Designing a minibinder against an ACT domain-containing protein from Peptostreptococcaceae

Target sequence: MRTLNFTLRNGMDSMVRVMSLLRRKGFDIKQIRLSGNMLEFEIAEEFSMTVLNNVSKLADVTYIAA

Starting binder sequence: MITEEQLKEFLEKLFVRDLRELKEEYGDSLTFEMAKAQFAGLFKFGRQFTKDPEFIKKILIKAMKQFFPDVSEDDFDDVIAKILQ

The predicted pose of the binder on its target:
Amino acid sequence: MRTLNFTLRNGMDSMVRVMSLLRRKGFDIKQIRLSGNMLEFEIAEEFSMTVLNNVSKLADVTYIAA
Amino acid sequence: MITEEQLKEFLEKLFVRDLRELKEEYGDSLTFEMAKAQFAGLFKFGRQFTKDPEFIKKILIKAMKQFFPDVSEDDFDDVIAKILQ
């Protein structure tokens, strides 16, 4: 499992867009945490780059490696 | 952690977005059964955040009524029971 962190630019609306994207793509996202504007979750290592690439395309977020 | 108020906003907005996207894709072909399948998926997802199934149920039905105004809480009892077993 690998932990990914993203800073959300638009609060809950950004959280919704990220989670909607990942659920539509069928990723199993675990341990979802939101602290302020920082979204953190766990993903299986083999999917981490794909998830990172998909989420990073959204204008709502910046990637922050753990 | 996510607060109850944040979770309420999150789940409601997420489900409304899911239903809006289905409506945009399927238009008049969107059925209640398709939306009910989305309800089931999101109910399962919401259980990651809370052990209170009634909390999730009420939020999702509120969102469902925006697209299917005539639904009742009873329409989802079978799906919820299956998930909770």
């Amino acid at each position: 499992m690998r932990t990914l962190n993203f800073t959300l630019r638009n609060g809950m609306d950004s959280m919704v867009r990220v989670m909607s994207l990942l659920r539509r793509k069928g990723f199993d996202i675990k341990q979802i945490r939101l602290s302020g504007n920082m979204l953190e979750f766990e993903i299986a290592e083999e999917f981490s780059m794909t998830v990172l690439n998909n989420v990073s395309k959204l204008a709502d977020v910046t990637y922050i490696a753990a | 952690m996510i607060t109850e108020e944040q979770l309420k906003e999150f789940l409601e907005k997420l489900f409304v977005r899911d239903l809006r996207e289905l409506k945009e894709e399927y238009g008049d072909s969107l059925t209640f059964e398709m939306a009910k399948a989305q309800f089931a998926g999101l109910f399962k997802f919401g259980r990651q955040f809370t052990k209170d199934p009634e909390f999730i149920k009420k939020i999702l039905i509120k969102a469902m009524k925006q697209f299917f105004p005539d639904v009742s809480e009873d329409d989802f009892d079978d799906v919820i029971a299956k998930i909770l077993q």

Every structure and outcome here is a computed prediction, not a laboratory measurement.

1. After Leu14 to Glu and Arg17 to Gln in the binder's first helix, it is predicted to hold the target more loosely than the starting design, our baseline. Glu14 forms salt bridges with target Arg23 and Arg24 but gives up leucine's contact with Val16, and Gln17 lacks arginine's hydrogen bond to target Ser20. The binder shifts, and its Phe10 leaves target Met12 and Met15. The new charge pairs apparently cannot repay the lost nonpolar packing.

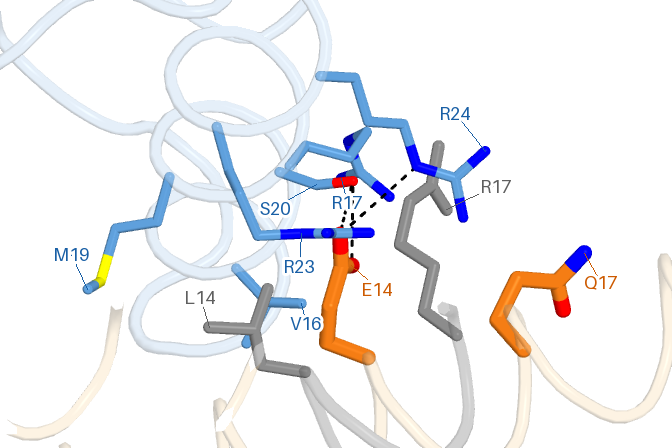
Leu14 to Glu and Arg17 to Gln near target Val16, Ser20, Arg23 and Arg24, with old side chains gray, new ones orange and target residues blue. Dashes in these pictures mark polar contacts in a single prediction; a bond that most other predictions lack is treated as absent in the text.

2. The binder is changed by Arg17 to Tyr and Gln48 to Asn. What follows is a predicted enhancement of binding. Tyr17 trades a hydrogen bond to target Ser20 for packing against target Val16, Arg17 and Ser20. The shorter Asn48, in the second helix, loses glutamine's hydrogen bond to the backbone of target Ile29. The ring's broad contact is the likelier benefit, though neither change is tested alone. Both enter the baseline.

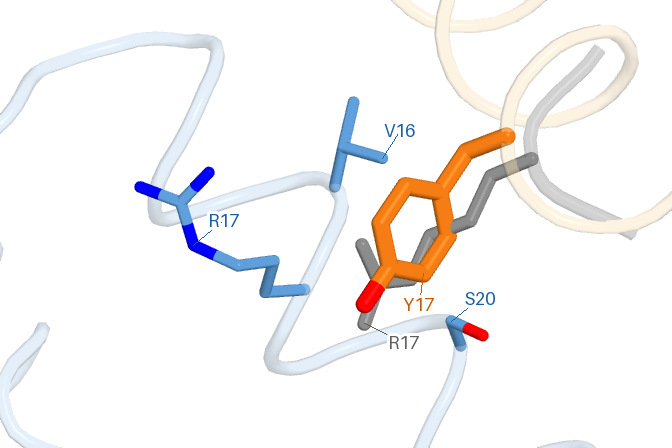
Arg17 to Tyr in the binder, beside target Val16, Arg17 and Ser20.

3. Our model suggests that Ile2 to Leu with Gly41 to Ala enhances recognition of the target. In the binder's N-terminal loop, Ile2 rests on target Leu34, whereas Leu2 meets Met15, Ile32 and Arg33 and makes a backbone-to-backbone hydrogen bond with Ile32. Binder Gln6 also bonds to the backbone of target Leu34, so the N-terminus may be better anchored along this strand. Ala41, like glycine, only grazes target Arg23, but could steady the second helix. Both substitutions are carried forward.

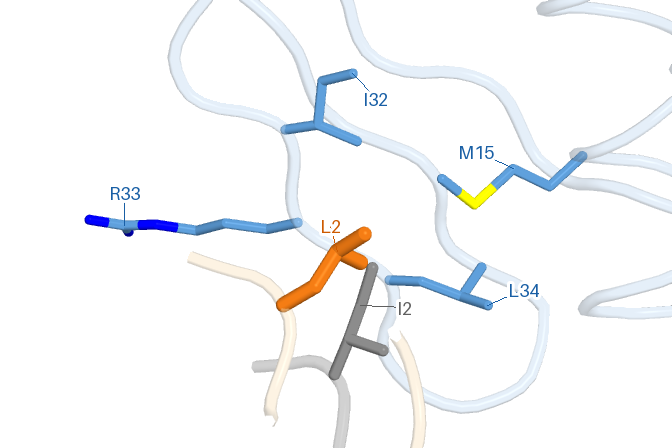
Ile2 to Leu, with target Met15, Ile32, Arg33 and Leu34.

4. If you make Phe10 to Leu and Gln38 to Arg in this binder, predicted binding goes down sharply. Phe10 spans target Met12, Met15, Val16 and Met19, a nonpolar patch suited to a large ring, and leucine falls short of Met19. Gln38 brushes target Arg23, while Arg38 finds no stable partner, perhaps because like charges repel. Binder Leu2 also loses its backbone bond. The baseline stands.

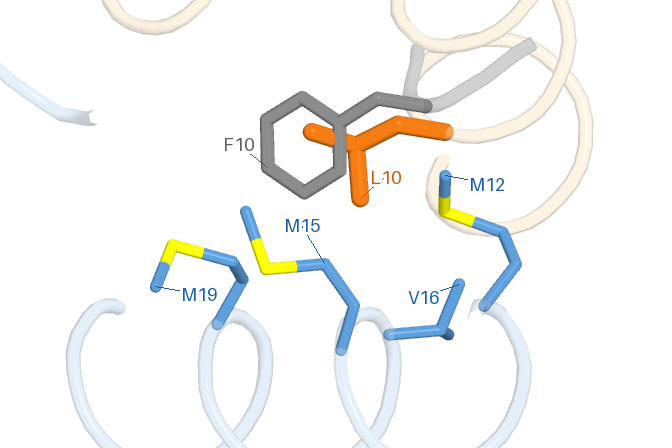
Phe10 to Leu against target Met12, Met15, Val16 and Met19.

5. Leu14 to Ala with Phe45 to Val is predicted to be unfavorable for binding. Leu14 lies against target Val16 and Ser20, but alanine hardly reaches Val16. In the second helix, Phe45 leans on target Arg23, which valine only skims. Shrinking both side chains probably leaves too little surface buried against the target's helix.

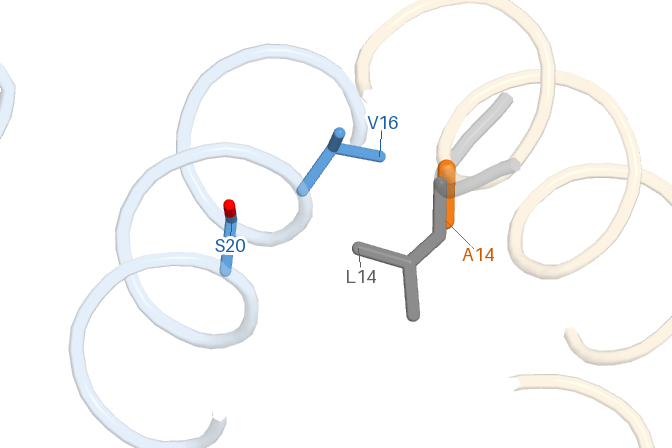
Leu14 to Ala, facing target Val16 and Ser20.

6. With Gln6 to Leu and Glu9 to Pro, predicted binding holds steady. Leu6 still touches target Met12 but cannot hydrogen-bond through its side chain to Leu34, and Pro9 loses glutamate's contact with Met12. Binder Lys13 now reaches that methionine, and binder Met1 takes over the backbone bond to target Ile32 from Leu2. These replacements may offset the losses. The baseline is unchanged.

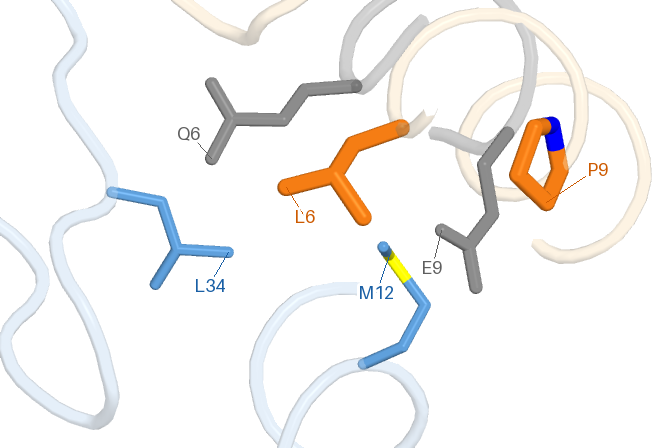
Gln6 to Leu and Glu9 to Pro, near target Met12 and Leu34.

7. After Leu2 to Met and Phe45 to Glu, the binder is expected to grip the target far more loosely than the baseline does. Met2 only brushes target Met15 and Leu34, without the backbone bond to Ile32, and binder Gln6 loses its bond to Leu34. Glu45 keeps contact with target Arg23 and adds a salt bridge, which seems insufficient to make up for a loosened N-terminus and a missing ring.

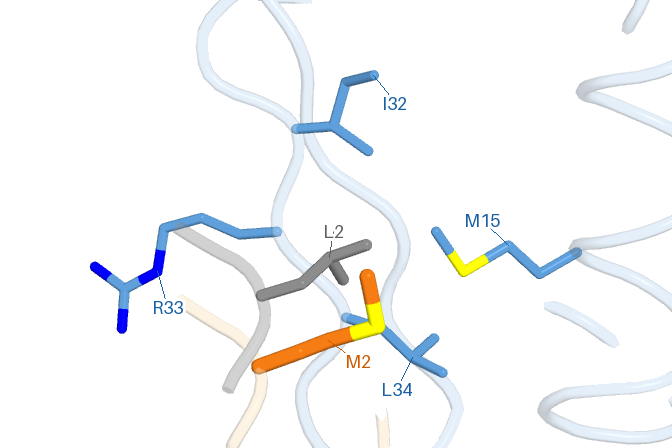
Leu2 to Met, with target Met15, Ile32, Arg33 and Leu34.

8. The next candidate carries Glu9 to Asn and Asp18 to Ser. The predicted consequence is severely impaired binding. Asp18 both hydrogen-bonds to target Ser20 and forms a salt bridge with Arg23, whereas serine offers just a hydrogen bond to Arg23. Asn9 scarcely touches target Met12, and binder Leu2 loses its backbone bond. Because position 9 tolerates losing its contact in candidate 6, Asp18 is the stronger suspect.

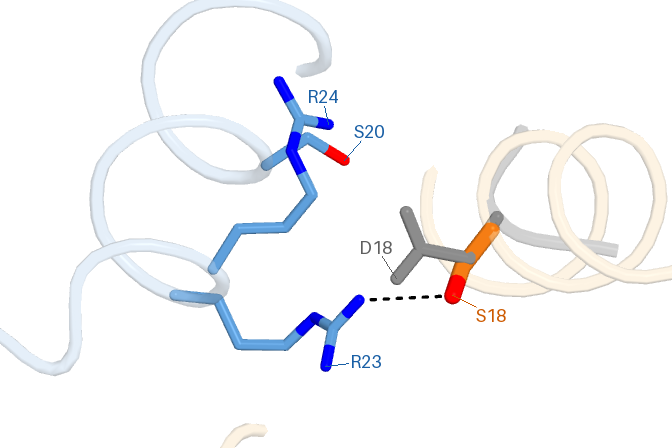
Asp18 to Ser near target Ser20, Arg23 and Arg24.

9. The model suggests that Phe10 to Leu with Leu14 to Phe hinders recognition of the target. Leu10 again misses target Met19. Phe14 picks up that residue and Arg23 while keeping Val16 and Ser20, but binder Leu2 slips off target Met15 and Ile32. A ring one turn farther along the helix does not appear to replace the ring at position 10.

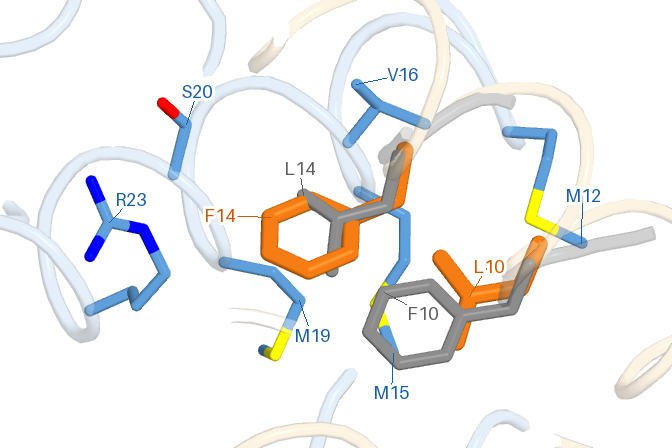
Phe10 to Leu and Leu14 to Phe along target Met12, Met15, Val16, Met19, Ser20 and Arg23.

10. Make Leu14 to Ala and Leu42 to Tyr, and computed binding goes down. Ala14 keeps target Val16 but loses Ser20. Tyr42 lies against target Arg23 as leucine does and adds a hydrogen bond, as does binder Gln38, yet binder Phe45 loses its hold on that arginine. The tyrosine may compete with Phe45, while alanine thins the packing of the first helix.

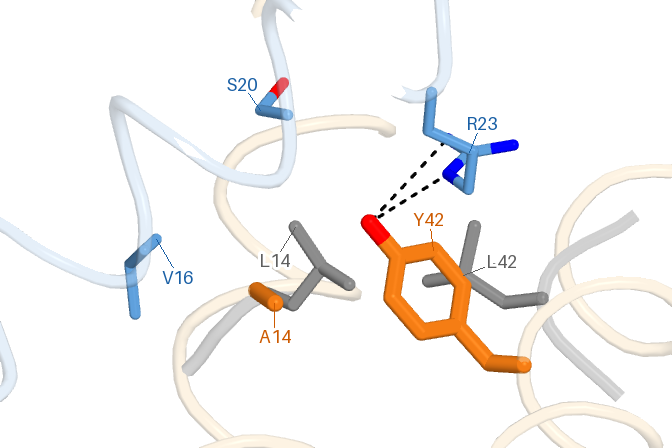
Leu14 to Ala and Leu42 to Tyr, with target Val16, Ser20 and Arg23.

11. Glu9 to Asp with Phe45 to His is strongly unfavorable in the prediction. Asp9 preserves the contact with target Met12. His45 leaves target Arg23 for Asp28, and binder Asn48 gains hydrogen bonds to target Asp28 and Ile29. The smaller, more polar ring may be a poor substitute for phenylalanine, although aspartate, a weaker helix former than glutamate, could share the blame.

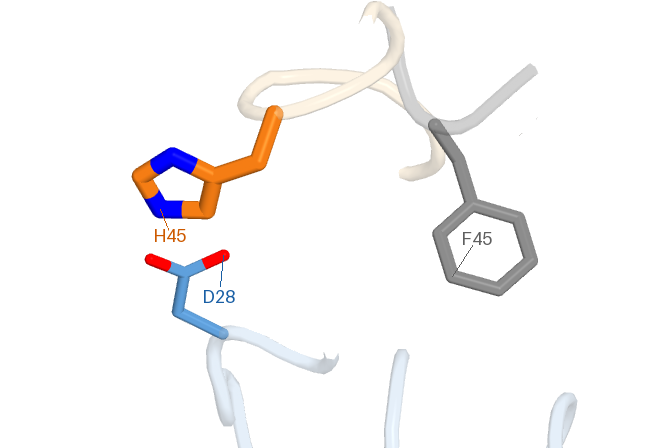
Phe45 to His near target Asp28, with the old binder laid onto the new pose.

12. With Phe10 to Val and Tyr17 to Leu, modelled binding weakens greatly. Of the nonpolar target patch beneath Phe10, valine reaches only Met12. Leu17 just grazes target Val16, losing tyrosine's spread across target Arg17 and Ser20. Both replacements are hydrophobic, so size and shape probably matter here as well as hydrophobicity.

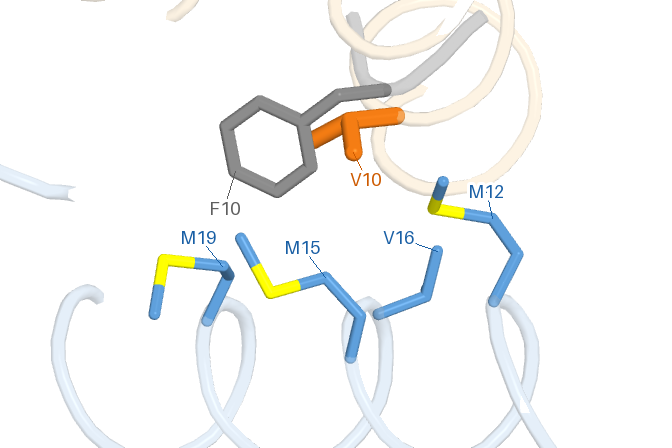
Phe10 to Val over target Met12, Met15, Val16 and Met19.

13. After Gln6 to Lys and Tyr17 to Thr, the predicted hold on the target is looser than the baseline's. Lys6 drops the hydrogen bond to target Leu34 and makes only glancing contact with Met12, and binder Leu2 loses its backbone bond. Thr17 retains a hydroxyl but seems too short to cover target Val16 and Ser20 as tyrosine does.

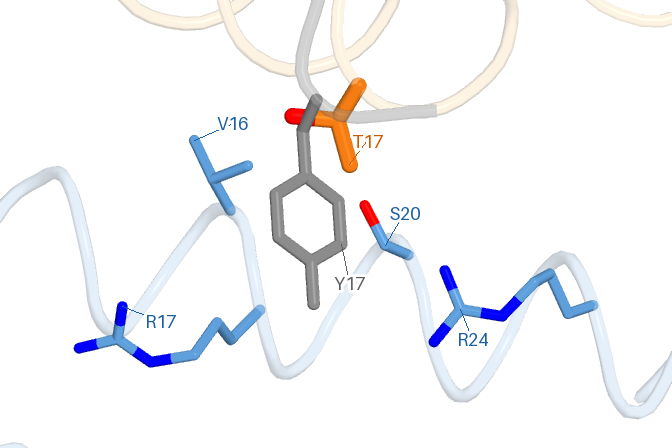
Tyr17 to Thr in the binder, near target Val16, Arg17, Ser20 and Arg24.

14. The binder is changed by Met1 to Ser and Leu42 to Val. The computed result is enhanced binding. Ser1 gives up methionine's packing on target Gln31 and lightly touches Ile32 and Arg33. Val42 largely withdraws from target Arg23, while binder Phe45 gains Met19. A smaller neighbor may let that ring settle, but the contacts do not clearly explain the gain, since Phe45 also reaches Met19 in some weaker candidates. Both substitutions join the baseline.

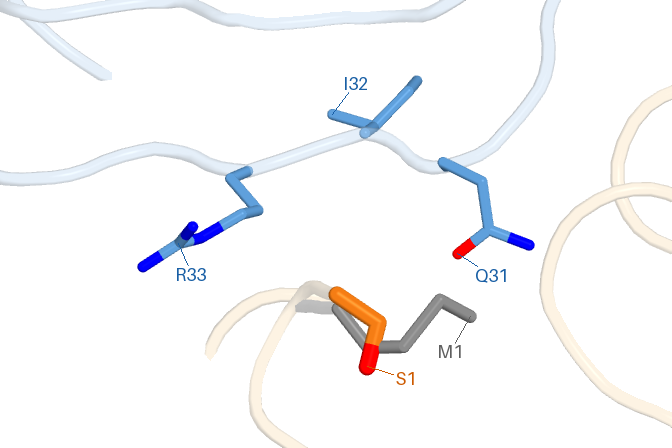
Met1 to Ser beside target Gln31, Ile32 and Arg33.

15. Our model suggests that Leu2 to Ala with Gln38 to Leu has little effect on recognition of the target. Ala2 sheds leucine's packing on target Met15, Ile32 and Arg33 but keeps the backbone bond to Ile32, a residue that binder Phe10 now touches. Leu38, like glutamine, only skims target Arg23. Backbone placement may therefore count for more than bulk at position 2. The baseline stays.

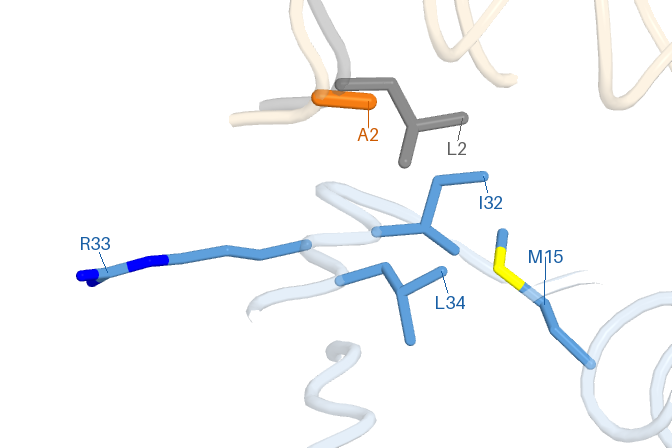
Leu2 to Ala, with target Met15, Ile32, Arg33 and Leu34.

16. If you make Leu2 to Ile and Tyr17 to Arg, restoring two starting residues, expected binding falls steeply. Ile2 loses the backbone bond to target Ile32 and just brushes Leu34, perhaps because branching near the backbone suits this position poorly. Binder Arg17 touches target Val16 and hydrogen-bonds to Ser20, but loses tyrosine's contact with the target's own Arg17. Binder Asp18 no longer bonds to Ser20.

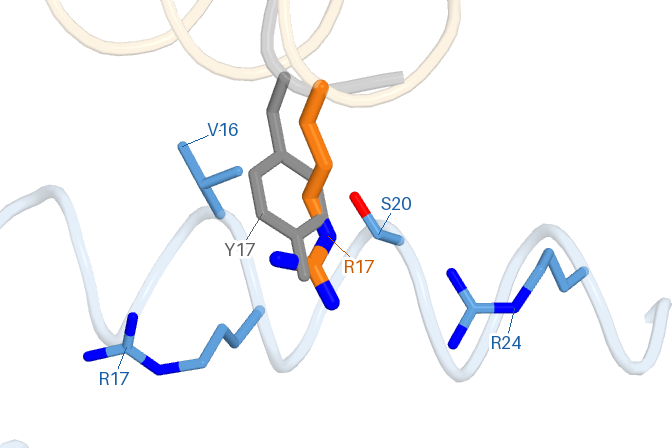
Tyr17 to Arg in the binder, near target Val16, Arg17, Ser20 and Arg24.

17. Tyr17 to Trp with Gln38 to Tyr is predicted to be highly unfavorable. Trp17 still covers target Val16 and Arg17 and hydrogen-bonds to Ser20, while Tyr38 turns a faint contact with target Arg23 into a hydrogen bond. Binder Asp18 loses its bond to Ser20, however, and Leu2 its packing on target Ile32. The larger rings may disturb the fit, though the contacts alone do not account for so large a drop.

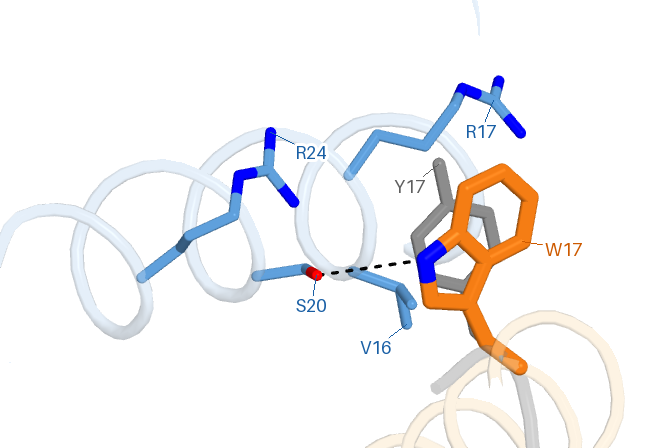
Tyr17 to Trp in the binder, near target Val16, Arg17, Ser20 and Arg24.

Candidate 14 is the best design overall, with a confidently modelled interface and far better predicted binding than the start. It carries Met1 to Ser, Ile2 to Leu, Arg17 to Tyr, Gly41 to Ala, Leu42 to Val and Gln48 to Asn.

Final binder sequence: SLTEEQLKEFLEKLFVYDLRELKEEYGDSLTFEMAKAQFAAVFKFGRNFTKDPEFIKKILIKAMKQFFPDVSEDDFDDVIAKILQ

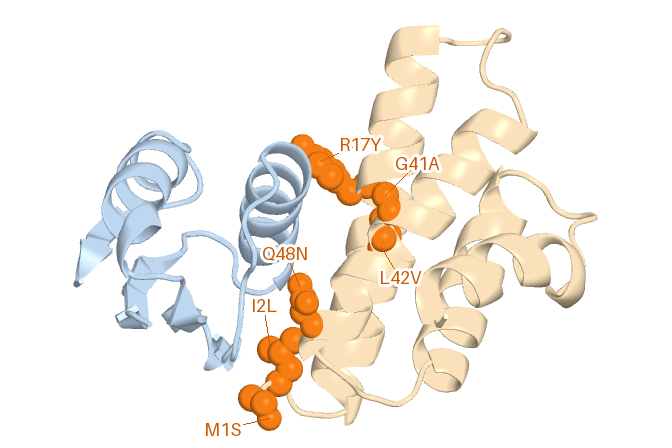
The whole final complex, with the target pale blue, the binder pale orange and side chains that differ from the start as orange spheres.

Because the substitutions come in pairs, preferences at single positions are inferences. The predictions favor a binder that covers the target's helix with closely fitted side chains: phenylalanine at 10 over Met12, Met15, Val16 and Met19, leucine at 14 over Val16 and Ser20, and tyrosine at 17 over Val16, Arg17 and Ser20. They favor aspartate at 18 for target Ser20 and Arg23, and phenylalanine at 45 for target Met19 and Arg23, with a modest neighbor such as valine at 42. At the N-terminus they favor a backbone bond to target Ile32, which leucine or alanine at 2 allows. Binder Lys13 pairs with target Asp13 and binder Phe49 rests on target Ile32, but neither is varied.

The predictions argue against shrinking the rings at binder positions 10 and 45, replacing Leu14 or Tyr17, or putting isoleucine or methionine at 2. Nor do they reward trading nonpolar packing for extra salt bridges or hydrogen bonds to target Arg23.